Student: The target is large ribosomal subunit protein uL11 from Stenotrophomonas maltophilia.

Target sequence: MAKKVVGYIKLQVKAGQANPSPPVGPALGQRGLNIMEFCKAFNAATQKLEPGLPVPVIITAYSDRTFTFITKSTPATTLLKKAAGISSGSKRPNTEKVGKVTRKQLEEIAKAKEPDLTAADLDAAVRTIAGSARSMGLVVEG

Starting nanobody sequence: QVQLQESGGGLVQAGGSLRLSCAASGNMRELRLLGWYRQAPGKEREFVAAIDIRRFTMYADSVKGRFTISRDNAKNTVYLQMNSLKPEDTAVYYCASAFFRYWGQGTQVTVSS

Co-folded model of the target and the binder:
Amino acid sequence: MAKKVVGYIKLQVKAGQANPSPPVGPALGQRGLNIMEFCKAFNAATQKLEPGLPVPVIITAYSDRTFTFITKSTPATTLLKKAAGISSGSKRPNTEKVGKVTRKQLEEIAKAKEPDLTAADLDAAVRTIAGSARSMGLVVEG
Amino acid sequence: QVQLQESGGGLVQAGGSLRLSCAASGNMRELRLLGWYRQAPGKEREFVAAIDIRRFTMYADSVKGRFTISRDNAKNTVYLQMNSLKPEDTAVYYCASAFFRYWGQGTQVTVSS
Repeated sequence: MAKKVVGYIKLQVKAGQANPSPPVGPALGQRGLNIMEFCKAFNAATQKLEPGLPVPVIITAYSDRTFTFITKSTPATTLLKKAAGISSGSKRPNTEKVGKVTRKQLEEIAKAKEPDLTAADLDAAVRTIAGSARSMGLVVEG
Repeated sequence: QVQLQESGGGLVQAGGSLRLSCAASGNMRELRLLGWYRQAPGKEREFVAAIDIRRFTMYADSVKGRFTISRDNAKNTVYLQMNSLKPEDTAVYYCASAFFRYWGQGTQVTVSS
């Protein structure tokens, strides 16, 4: 008999640092999913990422109380806020700047999102992330 | 309903040891995953260790190698053996079950320098 999807759980979980405390424990536990199994599998799946990087996860819950999950790339805006030390972007990004980031920080963000980039792919990724930084009101230095 | 009762806290010098116990009663399904959490003054509650019914364990990085969680399924009791204690381990330690639906009242652990 084929499994039926009964729901989805969307979380952000720190790479390599999943544990049964909130939000993981309550989110999975109320659906009867195996919390320890998820934590171990997630930590293994994110072991090559920077420890503590917030990773978006979508967990698919099935009728037999099994699950699958996928991890998604951490949004560039989340990483840019961390790098610039800000909590939110500008509502007027062309006229109201809210912080600064350097090219080195943009390279670190690109590598955190995709560790296996080539040099050409890194430069392209940095340009894309720089565009995102400017769109949220950050000055790009370097 | 699940009832959780912690014991074994106290004052100990740095480098010392304590063993915490948590006596659990209630629905056996809600006791499948048991854990210990702690809260220091002015800090958020922090995960310490968990153990499931099959005795599979998980530890916070800050306590790995120093703390050992175990359980006695016949007695529905979970233990936390805390060795090589440090002043930063000072906190109220809580036993929790059923993904945080039930908590004990906590037991104070104080580690003096």

Tutor: Every structure and effect on binding here is a computed estimate, presumably reasonable but not measured.

Student: Real talk, is F100Q in the binder bad news for binding?

Tutor: Yes, predicted binding suffers. In the binder's CDR3 loop, F100 rests against target P20, S21 and P22. Glutamine keeps the P22 contact and hydrogen bonds to the P20 backbone, but here that apparently cannot replace the ring's packing.

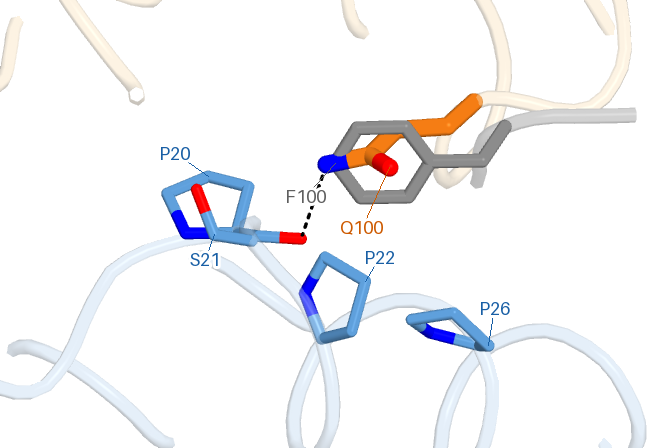
F100Q, with the old side chain gray, the new one orange, and target P20, S21, P22 and P26 blue. Dashes in these pictures mark polar contacts in a single prediction; the discussion ignores those that don't recur across predictions.

Student: I'd like to ask whether F99D is bad news.

Tutor: Neither good nor bad, by prediction. In CDR3, F99 covers target G25, P26, G29 and I35, while aspartate only grazes the first three. That packing seems dispensable, though the starting design remains the current lead.

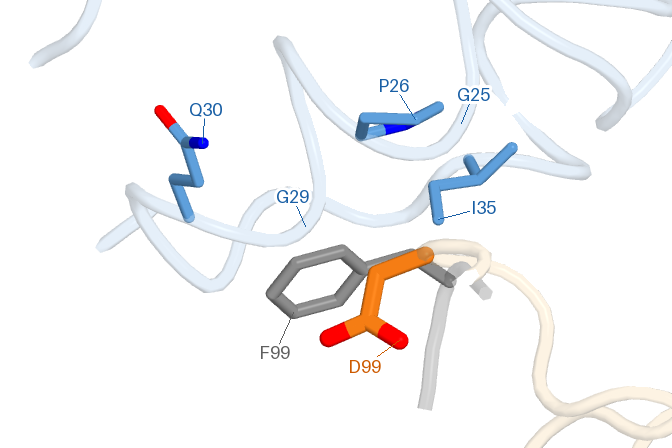
F99D beside target G25, P26, G29 and I35.

Student: What do F99K and F100L together do to affinity?

Tutor: They reduce predicted affinity. Lysine keeps only target G29, and leucine holds target S21 and P22 but loses P20. Thinner packing may be responsible, but neither mutation can be blamed alone.

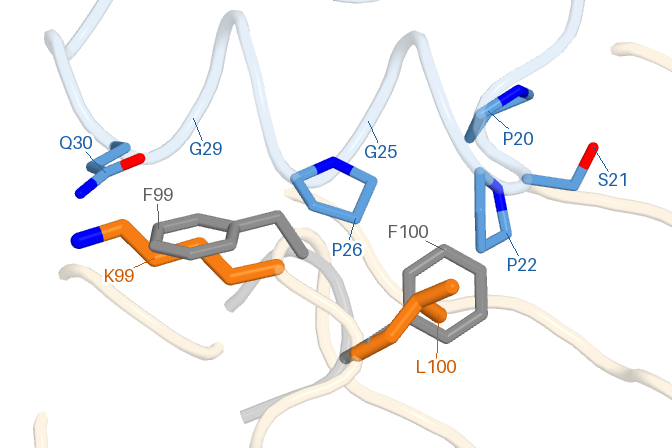
F99K and F100L near target P20, S21, P22 and G29.

Student: Is D52Y with M58E bad news for binding?

Tutor: Yes, predicted binding suffers badly. In CDR2, D52 brushes target M36, while M58 lies against target N19, M36 and C39. The variant cannot be placed reliably, so its contacts are unknown. A charge on that largely nonpolar patch could hurt, as could tyrosine's bulk.

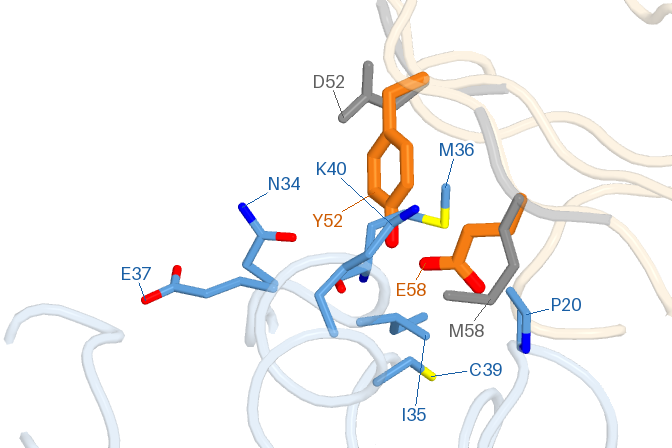
D52Y and M58E laid onto the earlier design's pose, near target M36, C39 and K40.

Student: Tell me whether L33I with D52E is bad news.

Tutor: It is, as modelled binding weakens. L33, in CDR1, touches target P20, I35 and M36. Isoleucine loses P20, although glutamate settles against M36. Leucine's shape may fit better, but the pair leaves the cause open.

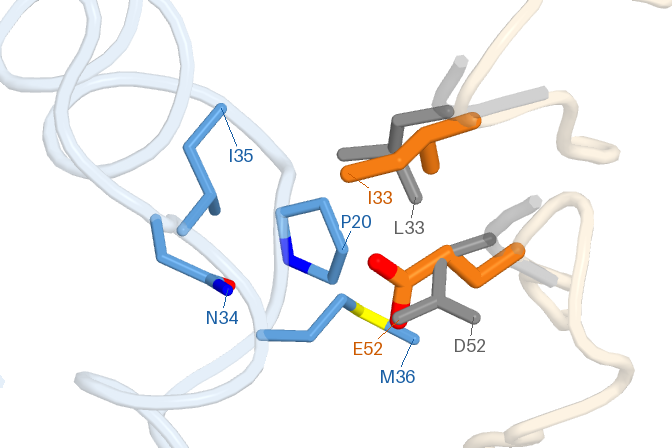
L33I and D52E beside target P20, I35 and M36.

Student: What do L33A and D52L do to affinity?

Tutor: They sharply reduce expected affinity, and no dependable binding arrangement emerges. Alanine is probably too short to replace leucine against target P20, I35 and M36, though D52L may contribute.

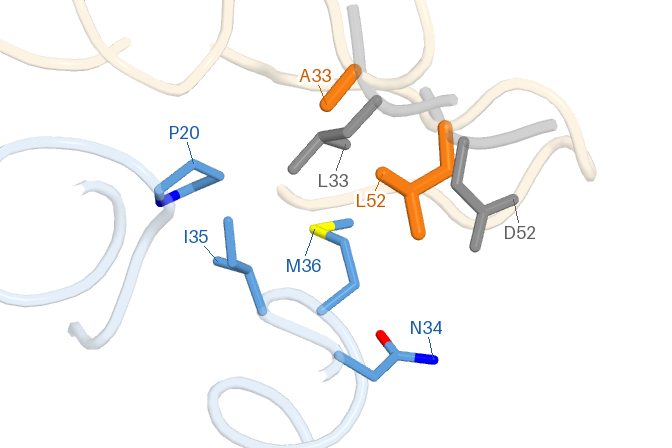
L33A and D52L with target P20, N34, I35 and M36.

Student: Is F99M bad news for binding?

Tutor: No, the prediction is neutral. Methionine keeps target G29 and trades G25, P26 and I35 for Q30. The position again looks tolerant, and nothing has been carried forward yet.

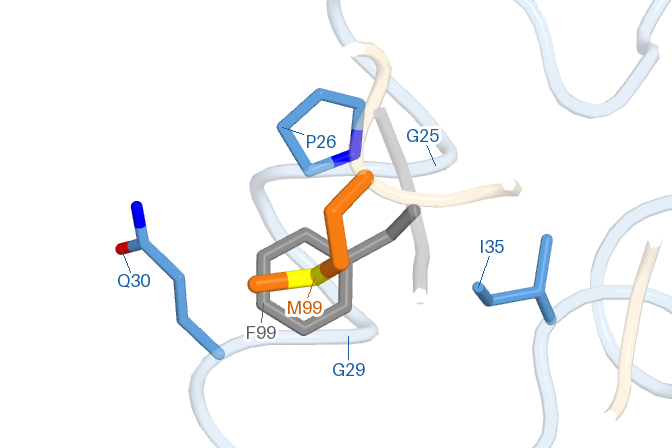
F99M near target G25, P26, G29, Q30 and I35.

Student: I'd like to know whether F56D is bad news.

Tutor: No, it's good news: predicted binding improves, and this becomes the current lead. In CDR2, F56 leans on target M36 and K40, whereas aspartate forms a salt bridge with K40. The gain could come from pairing opposite charges, removing an awkward ring, or both.

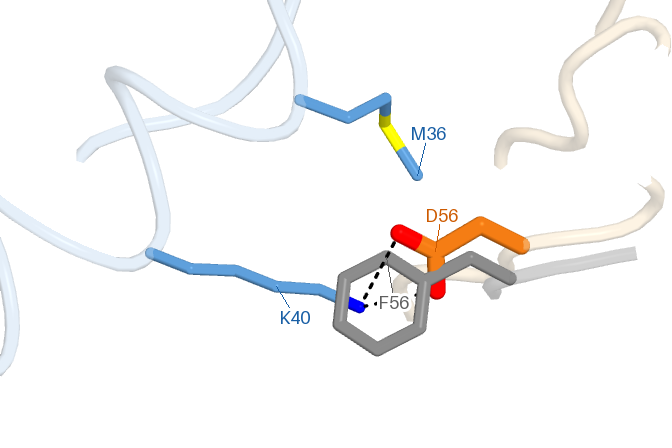
F56D beside target M36 and K40.

Student: What does F99M do to affinity on this background?

Tutor: It leaves predicted affinity about the same, so F99 stays. Methionine again meets target G29 and Q30, giving up G25 and I35. Elsewhere, binder F100 gains target P22, while binder R101 loses target P26.

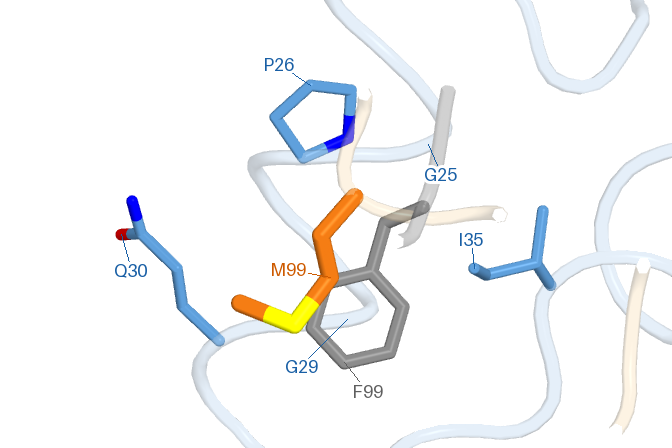
F99M with target G25, G29, Q30 and I35.

Student: Real talk, is M58F bad news?

Tutor: Yes, computed binding suffers. Phenylalanine keeps methionine's contacts with target N19, M36, C39 and K40 and adds P20, while binder D52 and D56 gain target M36. However, binder L33 loses target P20. Perhaps the rigid ring disturbs packing that flexible methionine allows, so more contacts need not mean a better fit.

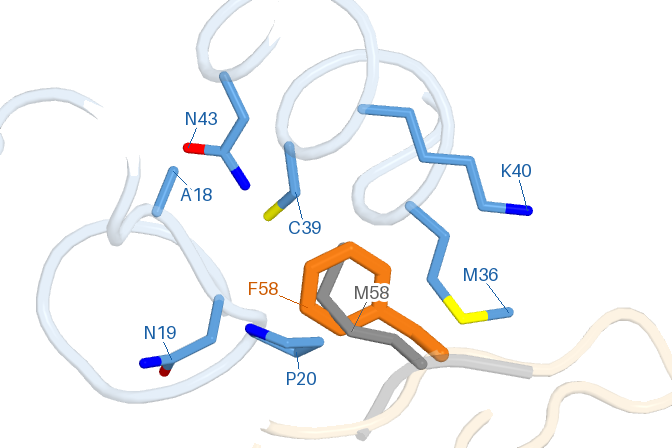
M58F among target N19, P20, M36, C39 and K40.

Student: I'd like to ask whether A98G is bad news.

Tutor: No, predicted binding rises, and A98G joins F56D in the current lead. Neither residue at this CDR3 position touches the target consistently, so contacts don't explain it. Glycine might let the loop adopt a more suitable shape.

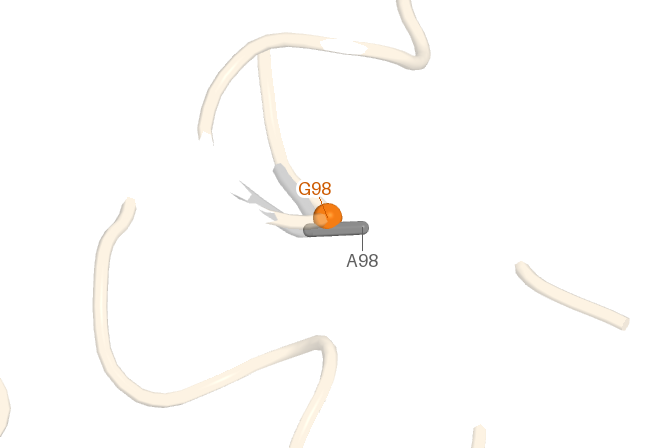
A98G, with no target residue close enough to draw.

Student: What do R29Y and F100Q do to affinity?

Tutor: They reduce modelled affinity and are dropped. In CDR1, R29 has no lasting contact, and tyrosine only skims target G29 and G32. Glutamine keeps target P20 and swaps S21 for P22, while binder R101 loses target P26. This echoes the first round, though R29Y may share the blame.

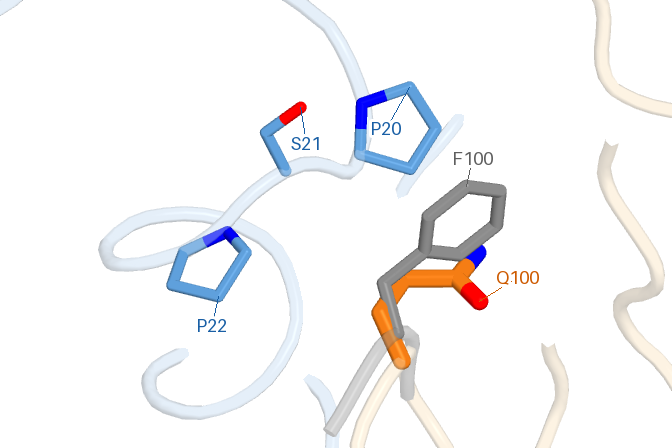
F100Q beside target P20, S21 and P22.

Student: Is F99D bad news for the current lead?

Tutor: No, it's neutral in the prediction, and isn't kept. Aspartate retains target G29 but loses G25 and I35. Binder F100 gains target P22, binder L33 and A50 lose target M36, and binder R101 loses target P26, apparently at little net cost.

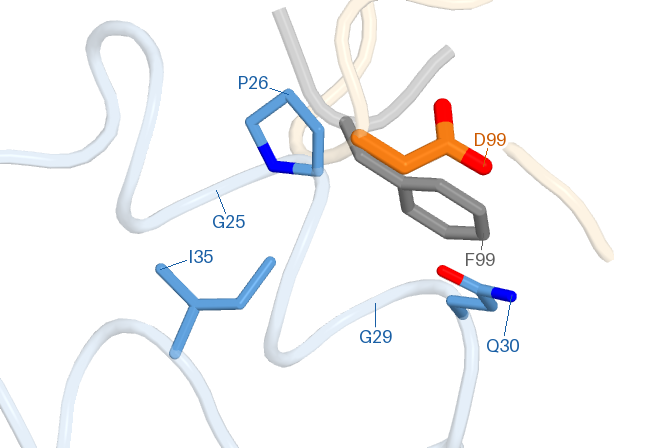
F99D near target G25, G29 and I35.

Student: Tell me whether F99D and F100Q together are bad news.

Tutor: No, good news: predicted binding strengthens, and both enter the current lead. D99 only brushes the target, while Q100 hydrogen bonds to the backbone of target P20 and rests against P22 and P26. The gain comes despite losing binder D56's salt bridge, binder A50's contact with target M36 and binder R101's with target P26.

F99D alone is neutral on this background, and F100Q fares worse in both rounds that retain F99, so the mutations appear to depend on context. A smaller neighbour, perhaps helped by binder G98, may let glutamine seat better.

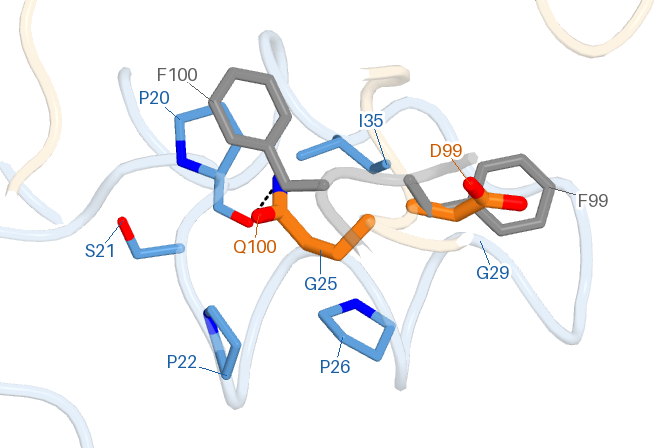
F99D and F100Q with target P20, P22, G25, P26, G29 and I35.

Student: What does L33N do to affinity?

Tutor: It greatly reduces predicted affinity. Leucine nestles against target P20, I35 and M36, whereas asparagine loses P20 and scarcely reaches the others. This single mutation suggests the patch needs a hydrophobic partner, consistent with both earlier pairs that replace L33.

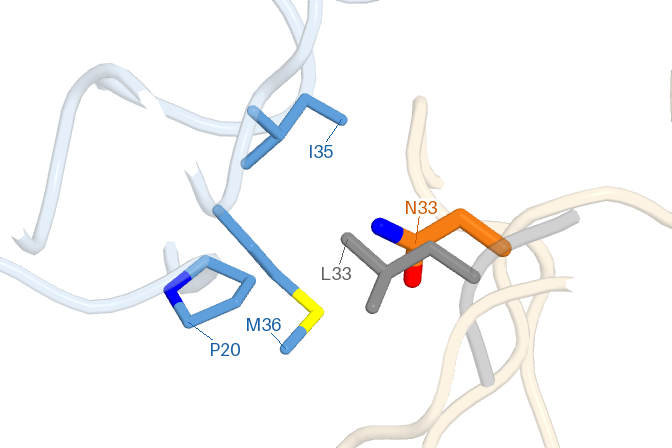
L33N beside target P20, I35 and M36.

Student: Is D56A bad news for binding?

Tutor: No, expected binding hardly moves, and D56 stays. By now aspartate only grazes target M36 and K40, as does alanine. The charge seems unnecessary here, so the earlier gain may partly reflect removing phenylalanine.

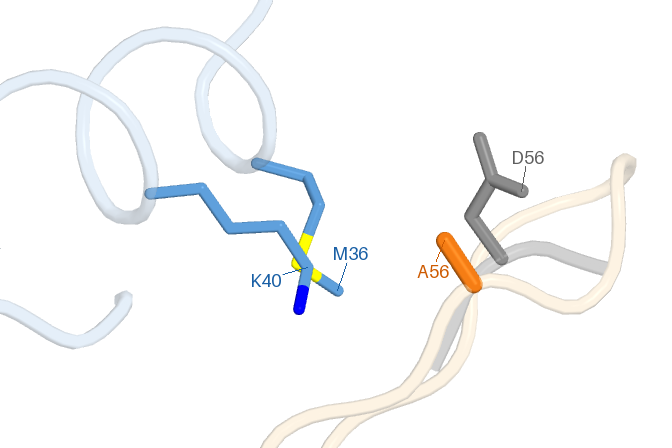
D56A near target M36 and K40.

Student: I'd like to know whether G98L is bad news.

Tutor: Yes, very bad news for predicted binding. G98 now lightly touches target P20, G25 and I35. Leucine presses on target P20, and binder Q100 loses its hydrogen bond there. Binder D56 regains its salt bridge and binder M58 reaches target P20, but these don't compensate. Bulk probably pushes CDR3 out of position.

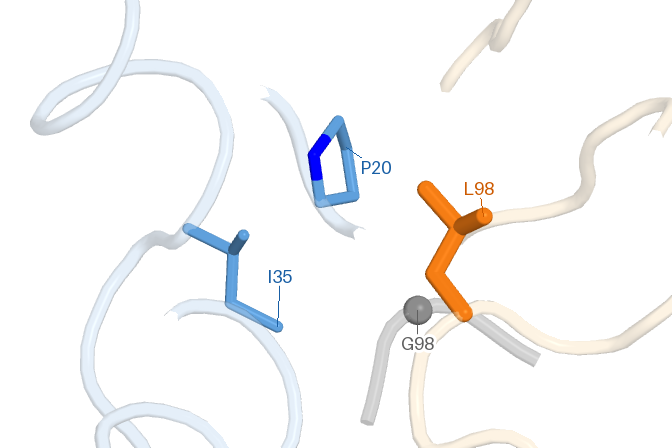
G98L beside target P20 and I35.

Student: Which design is best overall?

Tutor: The one carrying F56D, A98G, F99D and F100Q. It is predicted to bind far better than the start, with moderate confidence in its modelled interface.

Final sequence: QVQLQESGGGLVQAGGSLRLSCAASGNMRELRLLGWYRQAPGKEREFVAAIDIRRDTMYADSVKGRFTISRDNAKNTVYLQMNSLKPEDTAVYYCASGDQRYWGQGTQVTVSS

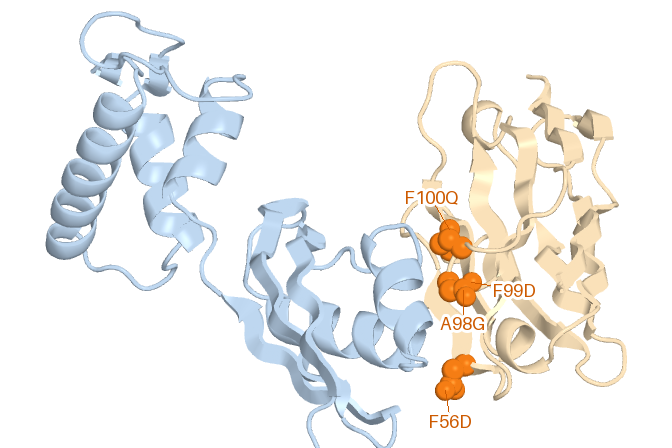
The final complex, with the target pale blue, the binder pale orange and side chains that differ from the start as orange spheres.

Student: What does this target want from a binder?

Tutor: The predictions favor a hydrophobic core: binder L33 against target P20, I35 and M36, binder M58 against target N19, M36 and C39, and the binder's framework F47 against target N19 and P20. Hydrogen bonds complete it, from binder Q100 to the target's P20 backbone and from the binder's T57 backbone to target K40, although no round varies F47 or T57.

In the binder's CDR3, they favor glycine at 98, and glutamine at 100 when aspartate occupies 99. Position 99 is otherwise fairly tolerant, and 56 suits a small residue, aspartate or alanine. They argue against a polar residue at 33, a phenyl ring at 58 and bulk at 98. Less certainly, since the evidence comes from pairs, they also disfavor shrinking 33, adding charge at 58 or enlarging 52.